# Editing a minibinder against 8-oxo-dGTP diphosphatase

The target is 8-oxo-dGTP diphosphatase from Candidatus Hamiltonella defensa.

Target sequence: MKEVKKIDVAIGIIQDTQKKIFITQRHKNVHFAGFWEFPGGKIEKNETPDIALARELFEETRITIRSASLLQMKKEIHDDLITCLYFYLVEKWEGEPCGYEGQKGKWINKSELSALRFPPANDSVIATLLLQK

Starting binder: QRRRELRSSAGIRREYRRLLAAFERVARRGGPISRAELDRVKALADREDDLRDPKAFAEILSYLSSAVREAQQ

Predicted structure:
């Protein structure tokens, strides 16, 4: 029996009331070393995207989400491979975001996102963020 | 962090290699993919079996799939 291969990911765009976004820099010893990213991770089996988002953001940034909305879903199908990236806008939380796993973390103005290197799969959601006022 | 990721990794690795080969063919034809983009993607190929970062892996798979699909239109 053929098995479809799936990798689904929940990604959190943590935005405060001043339109700043919390981002982390990838560690030098991993894929995309030196690139910036929004925190997130793989959605596990039997986990809904919102549950995965909450788990991953707590693990990586130590925040507890109080409000998140799906901003964009990017699904690609190629033969037996399916990838789905769920980009959530996280606007309310408890705690103070940090790079809890040892990575650099910082707040950046939304308008400055285009000056940094992000994985190319993020281009569309970044364009969306730049169009919001 | 669990054996579930290890059980599915071989199939995902195979699909990644297929996508990367298709991406390289598009780049060799002189399509819209720049040399810098190709070099960046090939650097990830040297780490294809590092499933400890499935988010980054999914991001590159998503990009490759979309780039190959678009180039074949």
């Amino acid at each position: 029996m053929k098995e479809v291969k799936k990798i689904d990911v929940a990604i959190g765009i943590i935005q405060d009331t001043q339109k700043k976004i919390f981002i982390t820099q990838r560690h030098k010893n991993v894929h995309f070393a030196g690139f910036w990213e929004f925190p997130g991770g793989k959605i596990e089996k039997n986990e809904t995207p919102d549950i995965a988002l909450a788990r991953e953001l707590f693990e990586e940034t130590r925040i507890t989400i109080r409000s998140a909305s799906l901003l964009q879903m990017k699904k690609e199908i190629h033969d037996d491979l399916i990838t789905c990236l769920y980009f959530y806008l996280v606007e309310k939380w408890e705690g103070e975001p940090c790079g809890y796993e040892g990575q650099k973390g910082k707040w950046i103005n939304k308008s400055e996102l285009s000056a940094l290197r992000f994985p190319p799969a993020n281009d569309s959601v970044i364009a969306t963020l730049l169009l919001q006022k | 962090q669990r054996r579930r990721e290890l059980r599915s990794s071989a199939g995902i690795r195979r699909e990644y290699r297929r996508l990367l080969a298709a991406f390289e063919r598009v780049a060799r034809r002189g399509g819209p993919i720049s040399r810098a983009e190709l070099d960046r993607v090939k650097a990830l190929a040297d780490r294809e079996d590092d499933l400890r970062d499935p988010k980054a892996f999914a991001e590159i798979l998503s990009y490759l799939s979309s780039a190959v699909r678009e180039a074949q239109q």

Every structure and binding outcome here comes from computational prediction, not measurement.

1. Let's talk about L19T/R47T. Predicted binding is about the same, so the starting binder remains the parent. Thr19 only grazes target His78, where leucine packed, and Thr47 gives up arginine's contacts with target Val30 and His31. Those contacts appear dispensable.

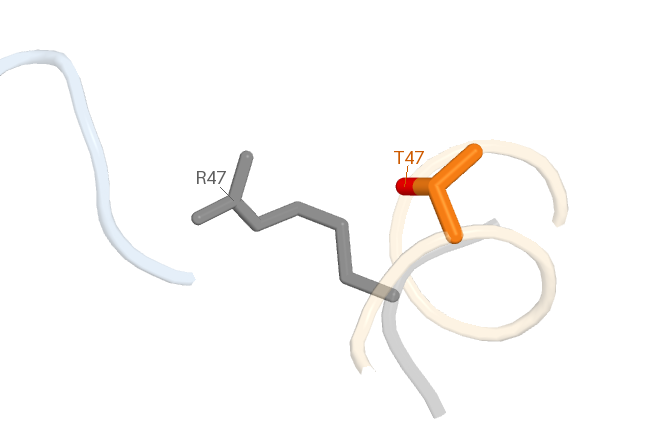
R47T, with the old side chain gray and the new one orange; target residues, otherwise blue, are too distant to appear. Each close-up shows one of several predicted models, with close polar atoms joined by dashes; the text counts only contacts that most of the models share.

2. Next to the parent, the R40I/R47Y/E59H mutant is predicted to bind far worse. The edits replace Arg40, which lay against target Phe35 and Pro120, Arg47 by target Val30, and Glu59 by target Pro119 and Ala121. The mutant cannot be placed reliably, leaving the cause unclear.

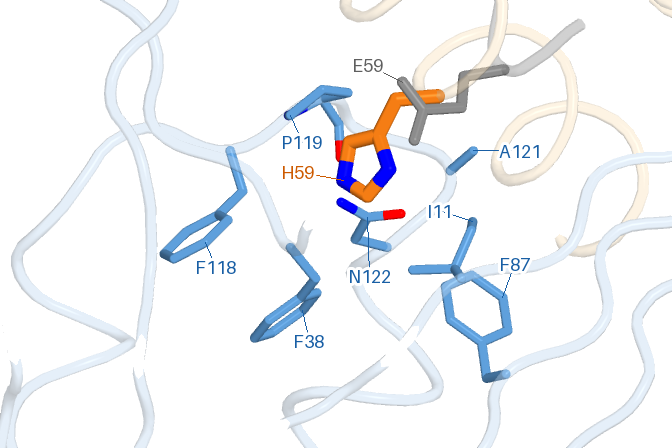
E59H overlaid on the parent's pose, near target Ile11, Pro119 and Ala121.

3. With R40S/D53Q/E59A, the binder's predicted grip is far weaker, and no trustworthy pose emerges. Neutral glutamine cannot reproduce Asp53's salt bridge to target Arg26, while serine and alanine offer less surface to target Pro119 and Pro120. Either loss could matter.

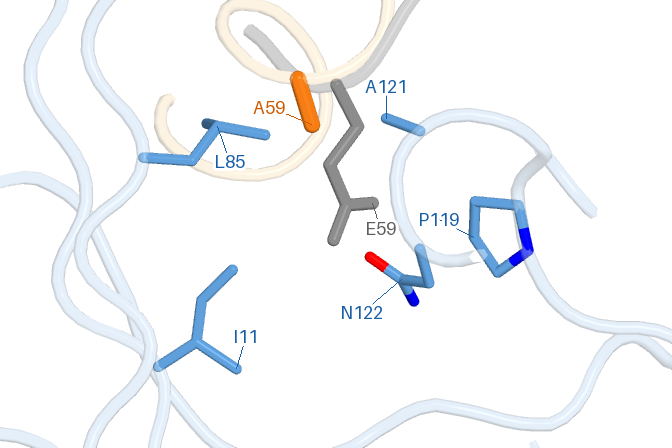
E59A overlaid on the parent's pose, near target Pro119, Ala121 and Asn122.

4. Let's talk about E48W/S65Q. It helps predicted binding, and this mutant becomes the parent. Glu48 only brushed target His31, whereas Trp48 rests on target Pro119. On the binder's third helix, Gln65 keeps serine's contact with target Glu76, reaches His78, and hydrogen-bonds to Thr83 and the Leu81 backbone. Both larger side chains plausibly contribute.

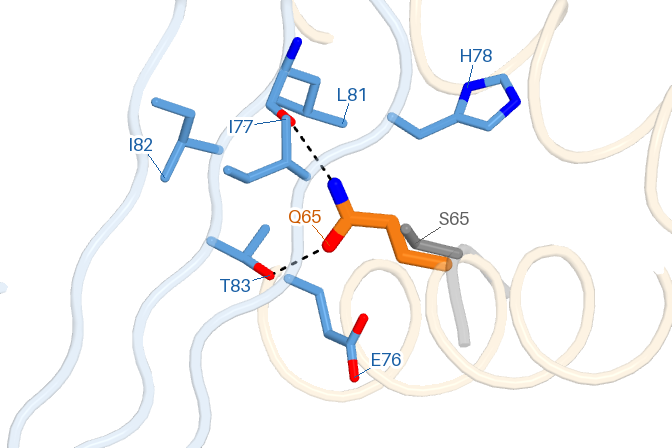
S65Q beside target Glu76, His78, Leu81 and Thr83.

5. Compared with the parent, R18L/L51I/Q65R is expected to bind far worse, with no dependable pose. Binder Arg18 and Leu51 had no lasting target contacts, so suspicion falls on Arg65, which may not fit where glutamine hydrogen-bonded to target Leu81 and Thr83.

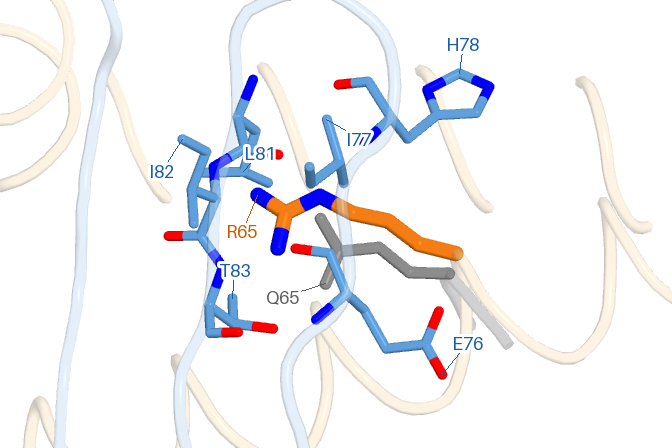
Q65R overlaid on the parent's pose, near target Glu76, Leu81 and Thr83.

6. With R17E/F23Y/A56L, the modelled grip improves, and all three edits carry forward. None of these positions held the target steadily before. Now the binder shifts and its first helix engages: Glu17 hydrogen-bonds to target His31, while Tyr23 meets target Phe32, Pro119 and Pro120 and bonds to the Ala121 backbone. Binder Leu56 settles against target Arg26 and Phe32. The unedited Leu20 and Glu24 also join the interface, so the gain may belong to the whole rearrangement.

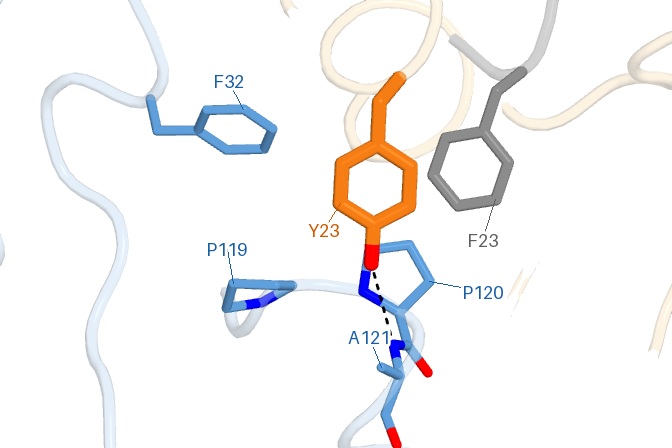
F23Y in the new pose, with the old binder overlaid, near target Phe32, Pro119, Pro120 and Ala121.

7. Now for E17S/E24Y/A45Y. It badly hurts predicted binding and leaves the pose uncertain. Both glutamates hydrogen-bonded to target His31, and Glu24 also to the target's Phe32 backbone. Losing those bonds may be costly, as may forcing tyrosine into Ala45's spot near target Ile7 and Leu81.

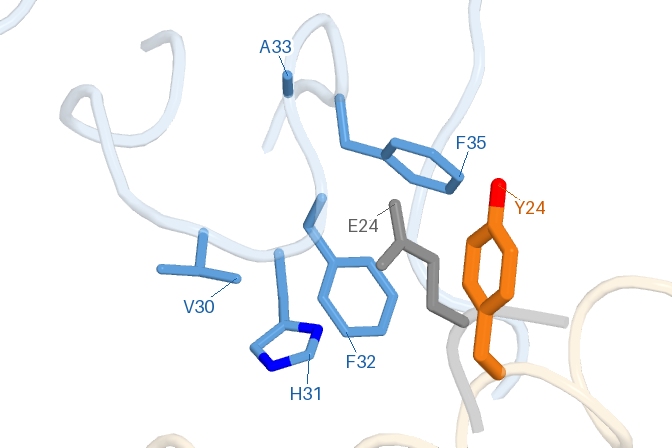
E24Y overlaid on the parent's pose, near target His31, Phe32 and Phe35.

8. Next to the parent, D46W/E59L/V68S is predicted to bind better, and it takes over as parent. On the second helix, Asp46 hardly reached target Lys5, but Trp46 spreads across target Glu3, Val4, Lys5 and Asp80. Leu59 keeps glutamate's contact with target Ala121 while dropping its salt bridge to Arg26. Ser68 just skims target His78. The broad tryptophan surface is a likely contributor, though it is not tested alone.

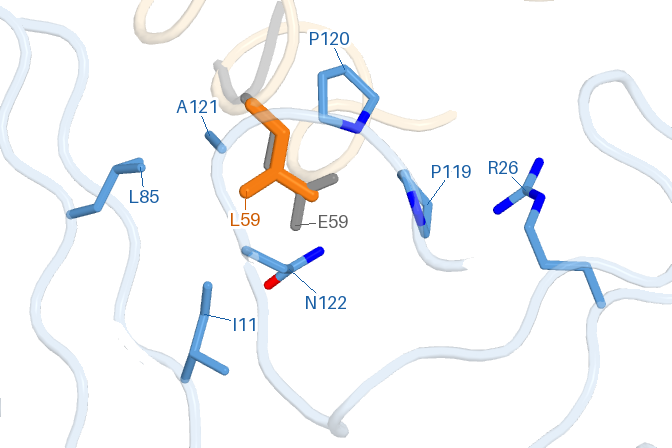
E59L near target Arg26, Pro119 and Ala121.

9. With R28P/D53L/Q65S, the computed grip is far worse and the placement unreliable. Proline removes Arg28's hydrogen bond to the target's Ala33 backbone and may distort the first helix. Leu53 cannot form a salt bridge with target Arg26, and Ser65 probably falls short of target Thr83.

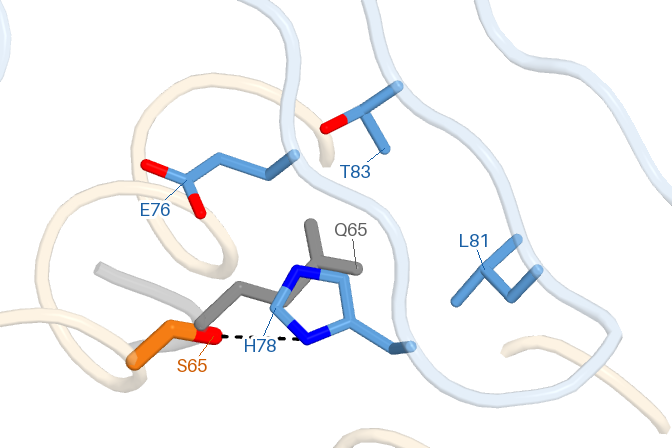
Q65S near target Glu76, His78, Leu81 and Thr83.

10. Let's talk about R28N/L56K/R69Q. It sharply weakens predicted binding. Asn28 loses arginine's hold on target Ala33 and Phe35. Lys56 keeps target Phe32 but loses Pro119, bringing charge to a largely nonpolar patch. Gln69 trades a salt bridge with target Glu76 for a hydrogen bond to the Ile77 backbone. Each could share the blame.

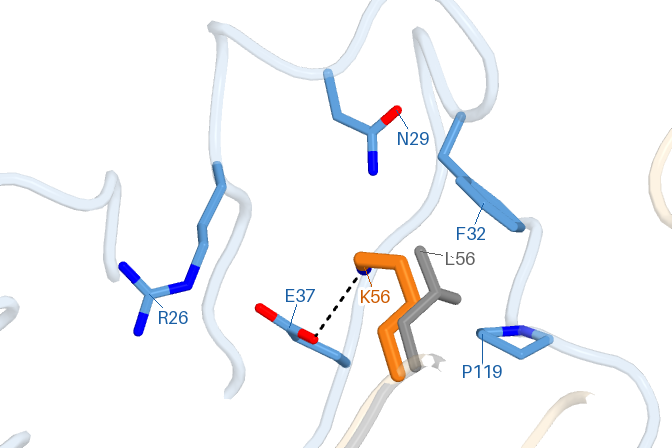
L56K near target Arg26, Phe32 and Pro119.

11. Against the parent, K55S/S62L binds worse in the prediction. Lys55 lay along target Val9, Gly40 and Gly41, pairing with Glu37 and hydrogen-bonding to the Phe38 backbone. Serine scarcely reaches this site. Leu62 adds contacts with target Lys74, Lys75, Glu76 and Thr83, but these apparently cannot make up for the missing lysine.

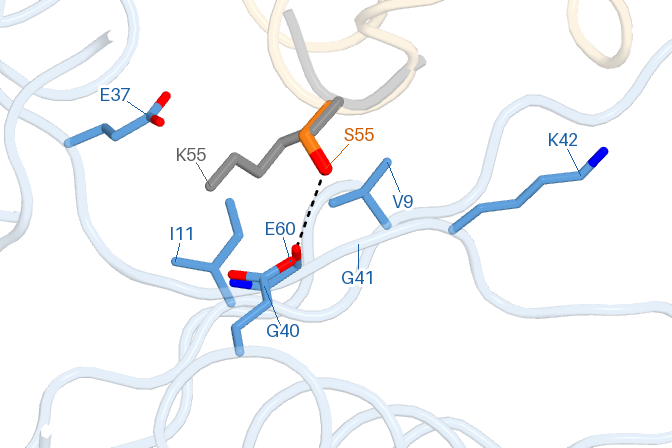
K55S near target Val9, Glu37, Gly40 and Gly41.

12. With I60V/L61M, the binder is expected to grip far less well. Val60 still touches target Phe32, and Met61 keeps target Leu81 but loses Ile7. Binder Trp48, which in the parent now sits on target Ile7, Asp8 and Val9, loses those contacts too. Even conservative edits seem able to disturb packing elsewhere.

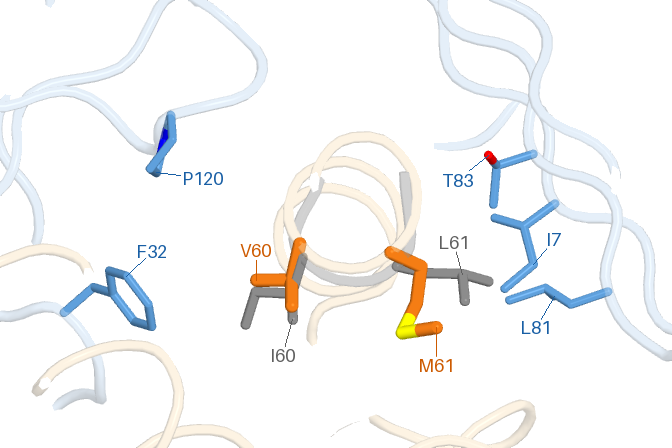
I60V/L61M near target Ile7, Phe32 and Leu81.

13. Consider W48D/A58I. It greatly hurts predicted binding. Ile58 extends alanine's contact with target Val9 to Ile7, Thr83 and Leu85. Asp48, however, exchanges tryptophan's packing on target Ile7, Asp8, Val9 and Lys42 for a backbone hydrogen bond to Lys5. Losing the large ring probably outweighs the gains.

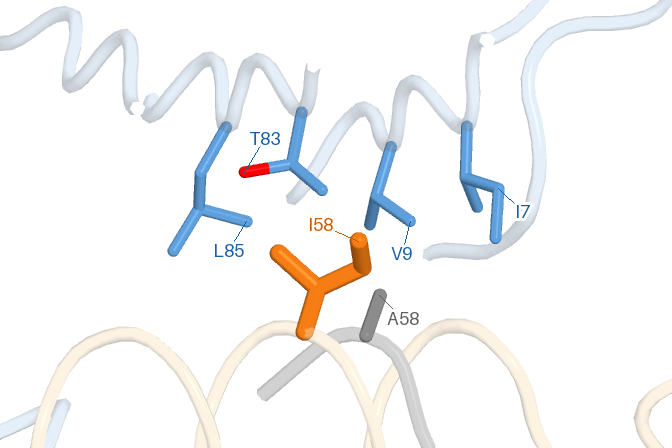
A58I near target Ile7, Val9, Thr83 and Leu85.

14. Next to the parent, A45L/L56F is modelled as binding far worse. Both positions keep their partners, with Leu45 adding a backbone hydrogen bond to target Lys5 and Phe56 reaching target Arg26. These local contacts don't explain the drop. Extra bulk may unseat the binder, since its Ala27 leaves target Phe35 and its Trp48 leaves target Ile7 and Asp8.

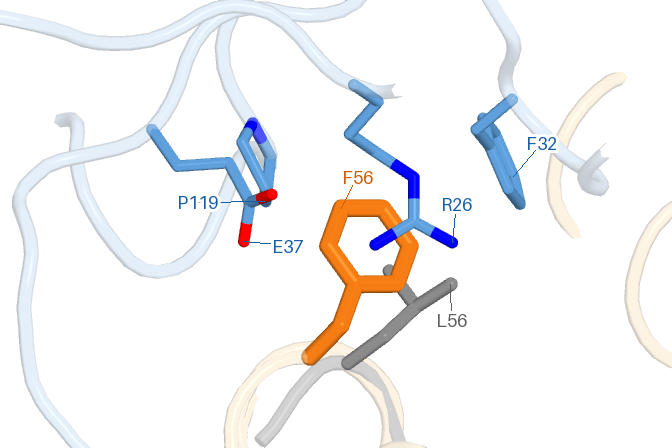
L56F near target Arg26, Phe32, Glu37 and Pro119.

15. With K42I/L61S/S66H, the predicted grip is far poorer, and no convincing pose appears. The edits remove binder Lys42's salt bridge to target Asp79 and put a small polar residue where Leu61 covered target Ile7 and Leu81. Ser66 made little contact, though histidine there could also interfere.

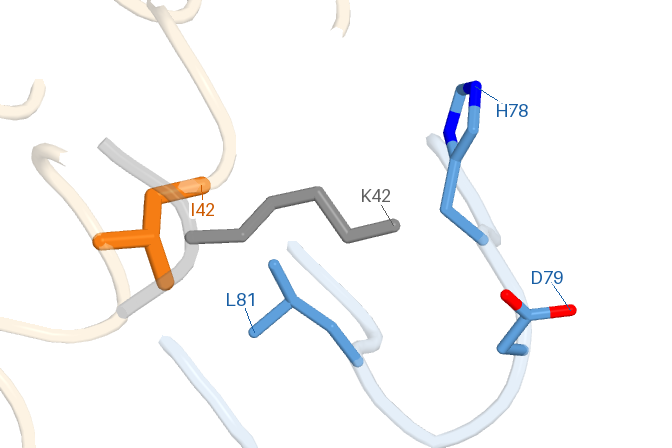
Binder K42I overlaid on the parent's pose, near target His78, Asp79 and Leu81.

16. Let's talk about A21Q/W48I/R69K. Predicted binding falls steeply. Gln21 makes fuller contact with target His31, but Lys69 loses arginine's salt bridge to target Glu76. Ile48, like aspartate earlier, makes only a backbone hydrogen bond to target Lys5, suggesting that hydrophobicity alone cannot replace tryptophan's broad ring.

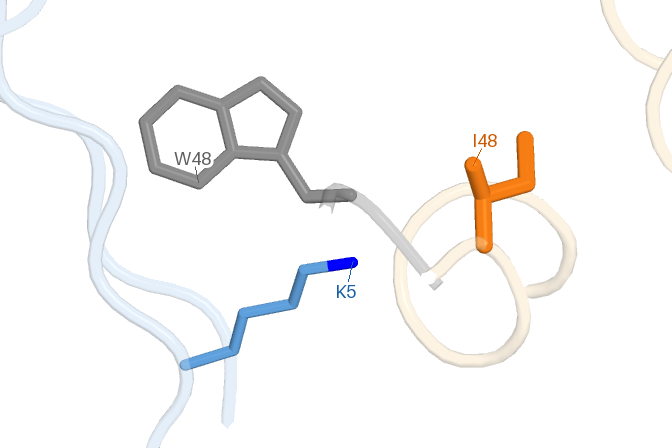
W48I in the new pose, with the old binder overlaid, near target Lys5.

17. Compared with the parent, A45I/K55A/L61N is predicted to bind far worse, and its pose is unresolved. Alanine cannot supply Lys55's salt bridge to target Glu37. Positions 45 and 61 both faced target Ile7 and Leu81, a nonpolar patch that Ile45 may crowd and polar Asn61 may suit poorly.

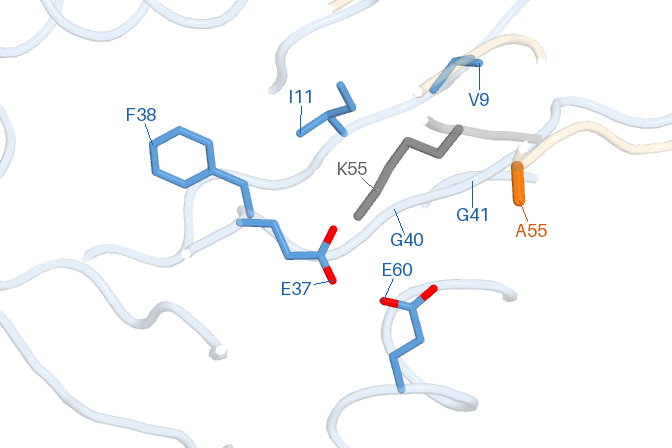
K55A overlaid on the parent's pose, near target Val9, Glu37 and Phe38.

The best design is mutant 8, which carries R17E/F23Y/D46W/E48W/A56L/E59L/S65Q/V68S and is predicted to bind far better than the starting binder.

Final sequence: QRRRELRSSAGIRREYERLLAAYERVARRGGPISRAELDRVKALAWRWDDLRDPKLFALILSYLQSASREAQQ

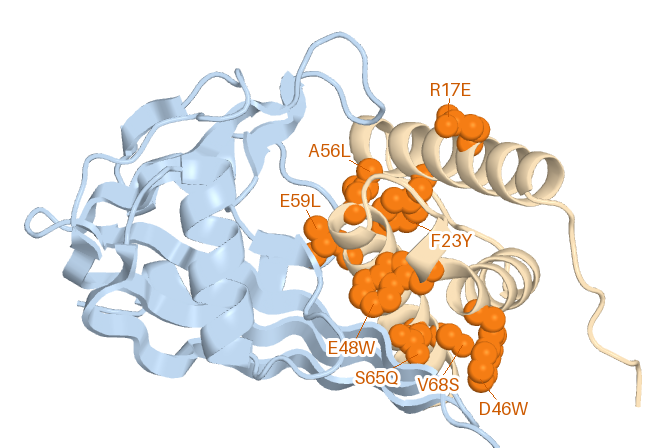
The final complex, with the target pale blue, the binder pale orange and the edited side chains as orange spheres.

What does this target want from a binder? Because the edits came in groups, each position's role is an inference. The predictions favor broad aromatic side chains along the target's N-terminal stretch from Glu3 to Val9, supplied by binder Trp46 and Trp48. Nearby, a small Ala45 and a nonpolar Leu61 suit target Ile7 and Leu81. Binder Tyr23, Leu56, Ile60 and Tyr63 cover the other nonpolar patch, formed by target Phe32, Pro119 and Pro120.

The predictions also favor keeping the polar anchors: binder Lys55 with target Glu37, binder Asp53 with target Arg26, binder Lys42 with target Asp79, and binder Arg69 with target Glu76. Binder Glu17, Glu24 and Arg28 hydrogen-bond along the target's His31 to Ala33 loop, and binder Gln65 reaches target Thr83.

The edits to avoid, on these predictions, are those that shorten binder Trp48 or Lys55, put polar side chains at 56 or 61, or enlarge 45. Extra contacts at an edited position are no assurance of better predicted binding when established ones disappear elsewhere.